How does a small helical protein grip a surface where charged and greasy groups sit side by side? Our target is a SnoaL-like domain-containing protein from Embleya. At this site, one of its helices sets Phe69 among Asp65, Glu68, Arg72 and Asp73, while nearby strands and loops offer exposed backbone, more charges, and the rings of Trp116 and Phe152. A partner has to cover the nonpolar patches without stranding the polar groups. Every structure and outcome here is a computed prediction, with no binding measured.

The target sequence: MIPQGKGSLLVERFHPLAPRERQAIVDLLTRFDYCLDTKDFEGYARCFTSDGVLSLPSGEVRAPDVAEFVRRDLGRFDRTHHMTGNHVFETGDERVRLRANLLAVHRHGTDTRVHWDVGAVYHCVCEHTDHGWRFARVELEVVWENGRADPFS

The starting binder, a 79-residue miniprotein: SRKDRPRTPEDEQEFQALLRKARQYANLLNFKLQKAGNSDLSAVRALLDKYHARISELFGPQAAREAAEFFRRFLESIQ

Co-folded model of the target and the binder:
Amino acid sequence: MIPQGKGSLLVERFHPLAPRERQAIVDLLTRFDYCLDTKDFEGYARCFTSDGVLSLPSGEVRAPDVAEFVRRDLGRFDRTHHMTGNHVFETGDERVRLRANLLAVHRHGTDTRVHWDVGAVYHCVCEHTDHGWRFARVELEVVWENGRADPFS
Amino acid sequence: SRKDRPRTPEDEQEFQALLRKARQYANLLNFKLQKAGNSDLSAVRALLDKYHARISELFGPQAAREAAEFFRRFLESIQ
Repeated sequence: MIPQGKGSLLVERFHPLAPRERQAIVDLLTRFDYCLDTKDFEGYARCFTSDGVLSLPSGEVRAPDVAEFVRRDLGRFDRTHHMTGNHVFETGDERVRLRANLLAVHRHGTDTRVHWDVGAVYHCVCEHTDHGWRFARVELEVVWENGRADPFS
Repeated sequence: SRKDRPRTPEDEQEFQALLRKARQYANLLNFKLQKAGNSDLSAVRALLDKYHARISELFGPQAAREAAEFFRRFLESIQ
């Protein structure tokens, strides 16, 4: 006879991240977006594990290609401005997951009135490596957009 | 045809969203083709043509002309 367990036993087996580890992962996401805003696309790519994946609405880019792709895709803007908040750690499976809201502004040129804005959610899978926390996956879910596709349209 | 009235603010927002989406999808498609050693732009042009047709249907010939110019600039930028 296999004893029947109650749902409370399953909840007791979850081990949430320590506050220090949660902060380290938030710092990783901060560095991730800081790299974009400073056009440090190699630093941005180093936030991934070697086999990590960037997942955009348009498709996926594997970590070895991320720096080159993002340089081509986001480097064309004069300035970008990424802000994250409402960082939530999701438990209930084998992997550490971070969900965060993103507000990103992309300025096409020197006219500060001409920009493209994105409200989105980051869905991140995080791994601890010999060099600290890294992203195994970052998925961008676009919630809303506003603004011009380029300064001339 | 909507040639007799300007796009509403809501229509303009949707038009710009379609331009951004078209560029984003075309840019990633082109990137992957180039990484695979394929410099043929036929698939990229076909994707942009679908967005051009959708824009023309939704917003009329003036928007279609603007989209064609936007797509022409994009194609020049990746060549």

In the model, the binder lays its first helix across the site, with Phe70 and Arg73 reaching in from its third. Each new design is built on the current lead and compared with it. The substitutions are always in the binder.

We begin in the first helix, with serine in place of Gln24 and lysine in place of Tyr25. With this pair, predicted binding holds steady. Gln24 rests against the target's Trp116, whereas serine only grazes Ser58. Tyr25 covers the target's Pro57 and Ser58 and hydrogen-bonds to the Pro57 backbone, and lysine keeps just the Ser58 contact. Those losses seem affordable in this combination, but we stay with the starting design.

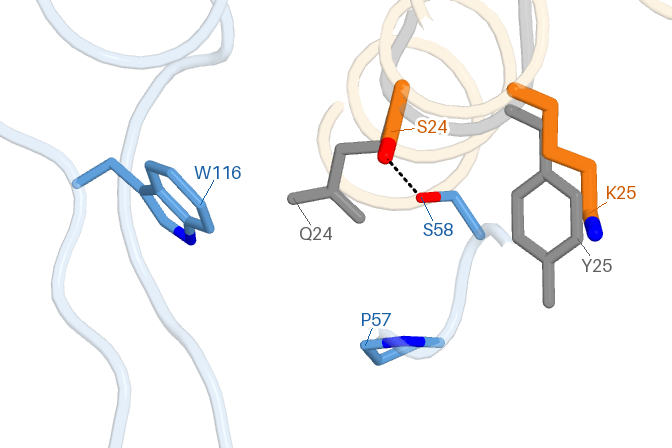
Serine in place of Gln24 and lysine in place of Tyr25, with old side chains in gray, new ones in orange, and the target's Pro57, Ser58 and Trp116 in blue. Only one of the repeated predictions is pictured each time, with dashes for its possible hydrogen bonds; the text follows the consensus of the predictions, so the two can differ.

Now take aspartate in place of Gln24. Next to the current lead, this variant is predicted to bind far worse. The model cannot place it reliably, so there are no new contacts to read. A short, charged side chain may be a poor neighbor for the target's Trp116, since carboxylates are costly to shield from water.

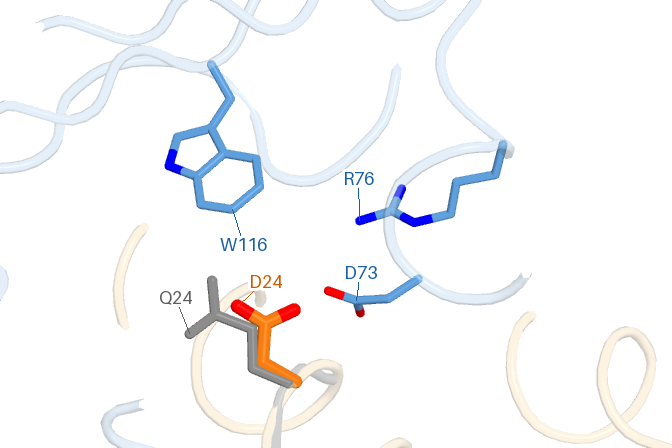
Aspartate in place of Gln24, laid onto the earlier pose, with the target's Asp73, Arg76 and Trp116.

Farther along the helix, asparagine in place of Lys35 looks like a step down in computed binding. Lysine forms salt bridges with two target carboxylates, Asp65 and Glu68. Asparagine, shorter and neutral, manages a hydrogen bond to Asp65 alone. The likely cost is the loss of a charge that can serve both acids, so the lysine stays.

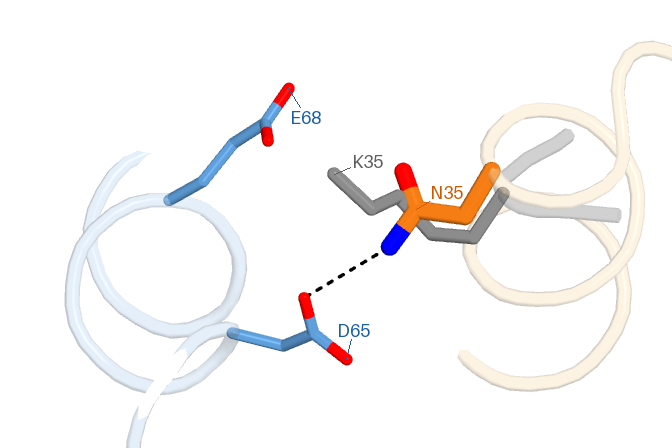
Asparagine in place of Lys35, with the target's Asp65 and Glu68.

With methionine in place of Leu28, predicted binding improves. Leucine sits against the target's Ser58, Gly59 and Phe69. Methionine keeps all three and also reaches Val61, suggesting that a longer, unbranched chain fills this space better. Elsewhere, the binder's Arg23, Phe70 and Phe74 pick up contact with the target's Phe152. This design becomes the current lead.

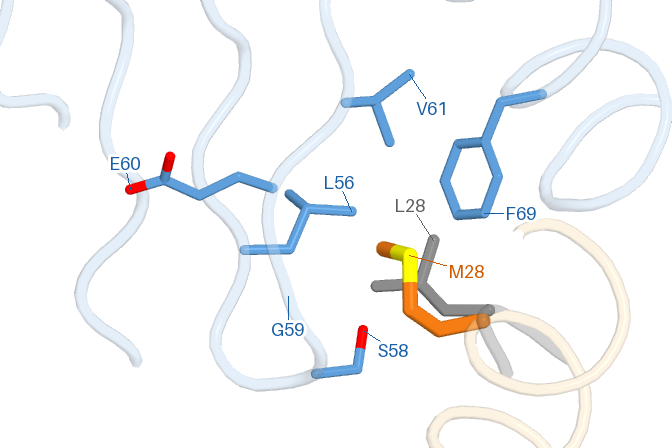
Methionine in place of Leu28, with the target's Leu56, Ser58, Gly59, Glu60, Val61 and Phe69.

The next design has alanine in place of Glu10 and phenylalanine in place of Asn27. Compared with the current lead, it is expected to bind better. Position 10 has no lasting contact with the target either way. At position 27, a hydrogen bond to the target's Asp73 gives way to a ring lying against Phe69, Arg72 and Asp73. Meanwhile the binder's Phe31 lets go of Arg72, and its Phe70 of Phe152. Broader packing is a plausible source of the gain, but the substitutions arrive together and we cannot divide the credit. Both are carried forward.

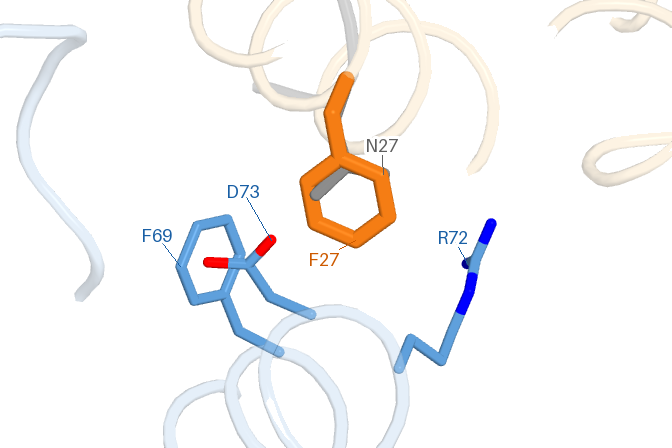
Phenylalanine in place of Asn27, with the target's Phe69, Arg72 and Asp73.

Arginine in place of Lys35, together with valine in place of Phe70, comes out as a large setback for modelled binding. No dependable pose emerges. In the current lead, Lys35 pairs with the target's Asp65 and Glu68, while Phe70 leans on Ala149 and Asp150. Arginine changes the shape of the charge and valine removes a broad ring, and this design alone cannot tell us which matters.

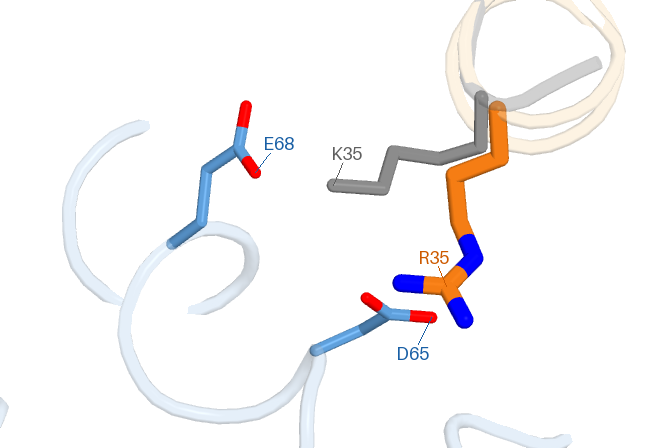
Arginine in place of Lys35, laid onto the earlier pose, with the target's Asp65 and Glu68.

With phenylalanine in place of Tyr25, predicted binding weakens sharply, and the complex has no trustworthy arrangement. All we have removed is a hydroxyl, and with it the side chain's ability to hydrogen-bond to the target's Pro57 backbone. Yet lysine does without that bond in our first design. Perhaps what this position dislikes is a wholly nonpolar group.

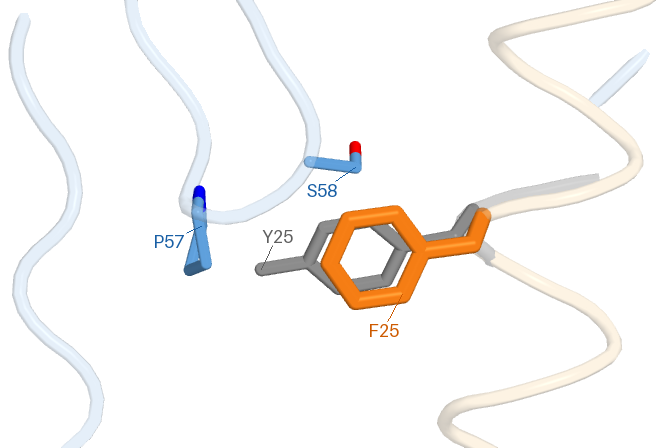
Phenylalanine in place of Tyr25, laid onto the earlier pose, with the target's Pro57 and Ser58.

Consider lysine in place of Arg20 and methionine in place of Phe70. Against the current lead, this variant is predicted to bind much more weakly. Arg20 does several jobs on the target: it packs against Trp116, Glu145 and Ala149, forms a salt bridge with Glu145, and hydrogen-bonds to the Gly147 backbone. In the variant, the pose shifts and neither new residue holds a steady contact. The binder's Gln16 and Leu19 also lose Ala149. Arginine's flat, multi-donor head and phenylalanine's ring may both help anchor this end, though neither is tested alone.

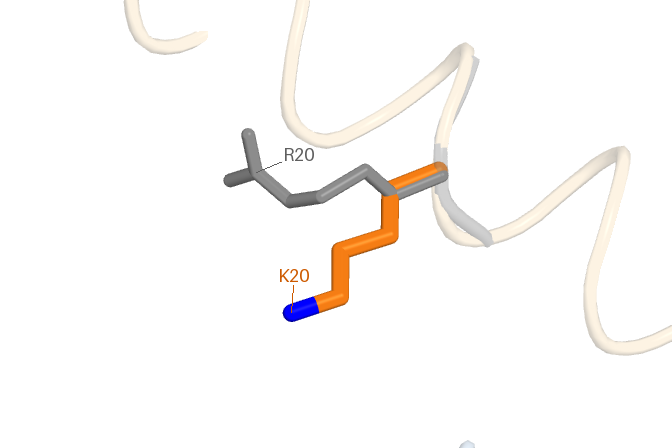
Lysine in place of Arg20, with the old binder laid onto the new pose and no target residue near enough to draw.

Serine in place of Gln24, this time by itself, looks like a major loss in computed binding. The model finds no convincing placement. In the current lead, Gln24 only brushes the target's Ser58, Trp116 and Glu145, so its contacts do not explain this. The same serine is tolerated beside Lys25 in the starting design, a reminder that a substitution's effect can depend on the sequence around it.

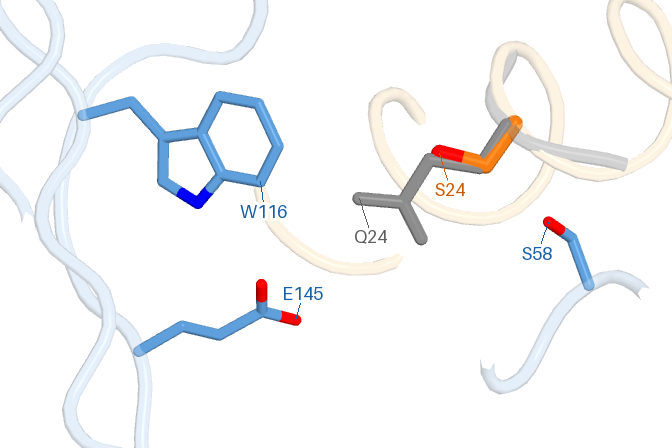
Serine in place of Gln24, laid onto the earlier pose, with the target's Ser58, Trp116 and Glu145.

With glycine in place of Ala63, in the third helix, predicted binding is essentially unchanged. Neither residue keeps contact with the target. Glycine generally makes a helix less stable, but no penalty is apparent here, and the current lead stands.

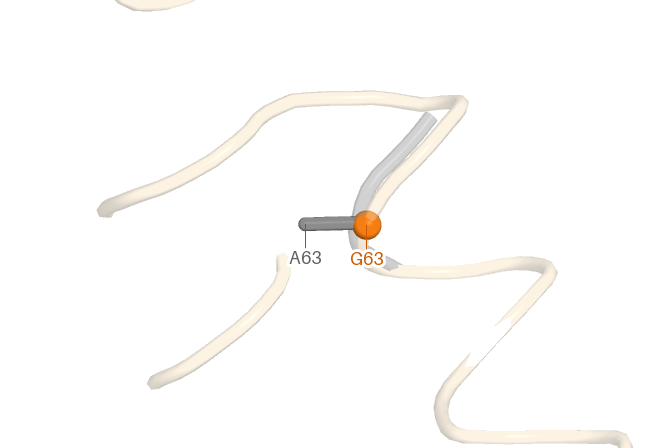
Glycine in place of Ala63, with no target residue near enough to draw.

Back in the first helix, the design with glutamine in place of Leu19 is expected to bind about as well as the current lead. Both side chains rest on the target's Ala149, so this contact apparently does not demand a pure hydrocarbon. We keep the leucine.

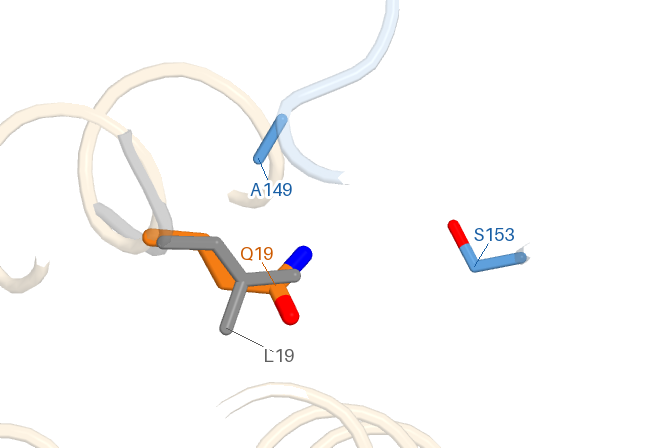
Glutamine in place of Leu19, with the target's Ala149 and Ser153.

Tyrosine in place of Arg23, combined with glutamate in place of Arg65, looks like an even trade in predicted binding. In the current lead, Arg23 forms a salt bridge with the target's Asp73 but also presses against the like-charged Arg76. Tyrosine hydrogen-bonds to Asp73 and packs against Pro151 and Phe152. The binder's Phe31 regains Arg72 and its Phe70 regains Phe152, while its position 65 stays out of the interface. The new contacts may simply offset the lost salt bridge, and neither substitution is kept.

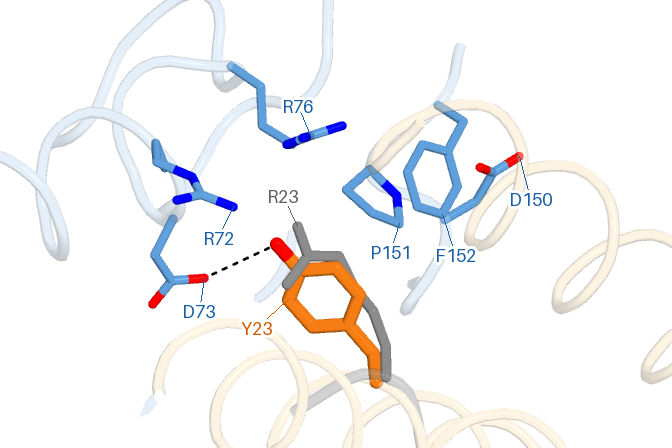
Tyrosine in place of Arg23, with the target's Arg72, Asp73, Arg76, Asp150, Pro151 and Phe152.

With methionine in place of Phe27 and serine in place of Asn30, modelled binding stays level. Methionine still covers the target's Phe69 and Arg72, though not Asp73. Serine gives up a glancing contact with Arg72, and the binder's Phe31 now packs against that arginine. So position 27 seems to manage without an aromatic ring, at least in this pairing. The current lead is unchanged.

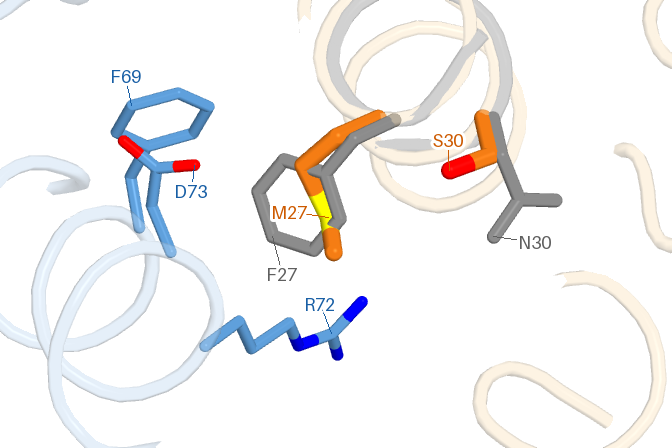
Methionine in place of Phe27 and serine in place of Asn30, with the target's Phe69, Arg72 and Asp73.

What about arginine in place of Lys35 on its own? Relative to the current lead, this variant is predicted to bind far worse, with no reliable pose. This substitution is therefore enough to account for the earlier result alongside Val70, whose own effect remains unknown. Taken with the asparagine design, it suggests that the target's Asp65 and Glu68 favor lysine's particular combination of reach and compact charge.

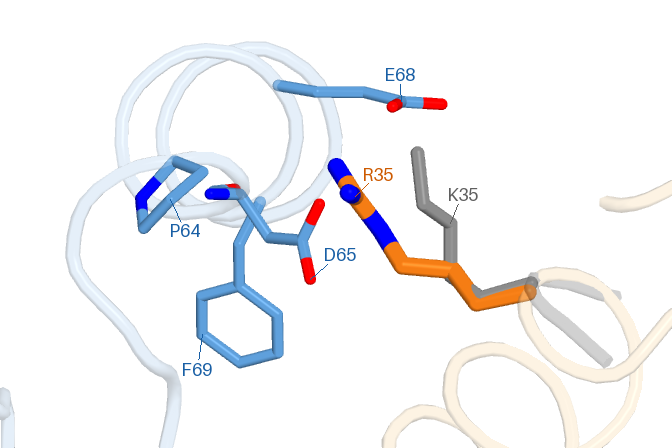
Arginine in place of Lys35, laid onto the earlier pose, with the target's Pro64, Asp65, Glu68 and Phe69.

Leucine in place of Met28, a return to the starting residue, registers as a downgrade in computed binding. The contacts with the target's Ser58, Gly59 and Phe69 survive, but Val61 drops away. Seeing the same preference in both directions strengthens the inference that reach matters here. Methionine stays.

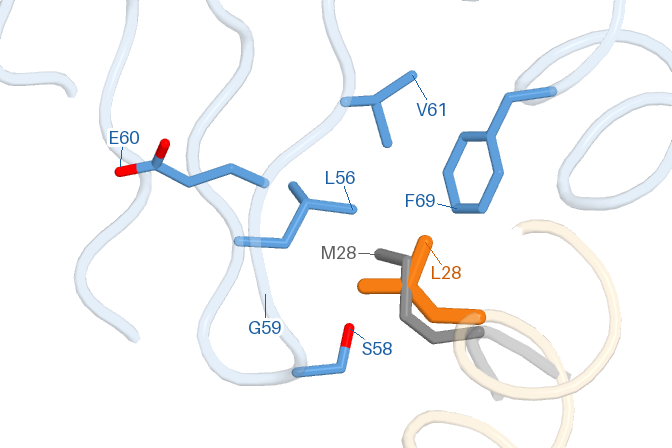
Leucine in place of Met28, with the target's Leu56, Ser58, Gly59, Glu60, Val61 and Phe69.

With aspartate in place of Tyr25, predicted binding holds about where it is. The hydrogen bond to the target's Pro57 backbone disappears, and aspartate scarcely reaches Ser58. That bond is evidently dispensable in the model. Tyrosine, lysine and aspartate can all interact well with water, unlike phenylalanine, although the contacts cannot explain the size of that difference. We keep the tyrosine.

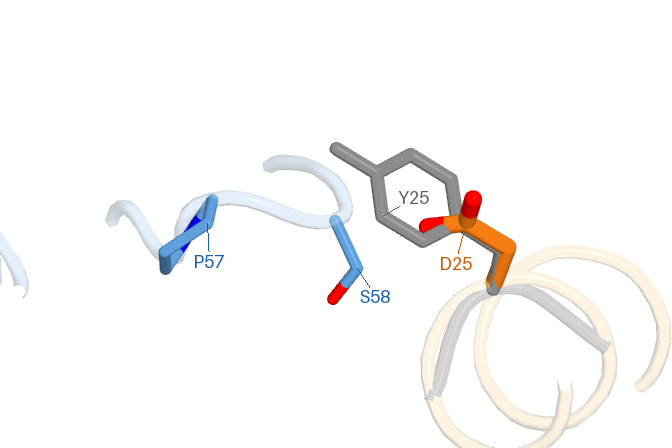
Aspartate in place of Tyr25, with the target's Pro57 and Ser58.

Next to the current lead, a design with only tyrosine in place of Arg23 is expected to bind about equally well. Here the ring just skims the target's Asp73 and Arg76, without the closer contacts it makes when Glu65 is in the binder. Losing an attraction to Asp73 may be balanced by relieving a repulsion from Arg76. Arginine remains.

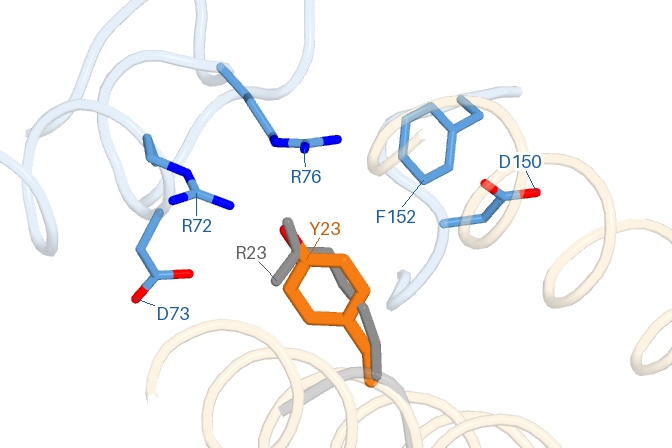
Tyrosine in place of Arg23, with the target's Arg72, Asp73, Arg76, Asp150 and Phe152.

The best design overall thus carries alanine in place of Glu10, phenylalanine in place of Asn27 and methionine in place of Leu28. It is predicted to bind far better than the starting binder, and its interface is modelled with confidence.

Its sequence: SRKDRPRTPADEQEFQALLRKARQYAFMLNFKLQKAGNSDLSAVRALLDKYHARISELFGPQAAREAAEFFRRFLESIQ

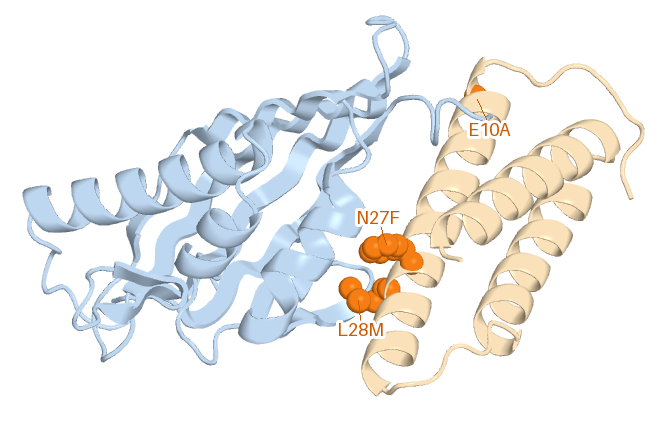
The final complex, with the target in pale blue, the binder in pale orange, and side chains that differ from the start as orange spheres.

So what does this target want? The predictions favor a nonpolar cluster around its Phe69, built from binder positions 27, 28 and 31. That means a sizable phenylalanine or methionine at 27, a methionine long enough to reach the target's Val61 at 28, and the phenylalanine present throughout at 31. At one end, they favor Lys35 against the target's Asp65 and Glu68. At the other, they support keeping Arg20 by the target's Glu145 and Trp116, and Phe70 on its Ala149 and Asp150, though those two are only ever changed in pairs. The binder's Gln16, Lys32 and Gln34 add hydrogen bonds whose worth is untested.

Binder positions 19, 23 and 63 appear to allow some freedom, as does 25 provided it stays polar. The predictions argue against asparagine or arginine at 35, leucine at 28 and phenylalanine at 25. They also warn against shortening Gln24 to aspartate or, as a lone substitution, to serine, however lightly that glutamine seems to touch the target.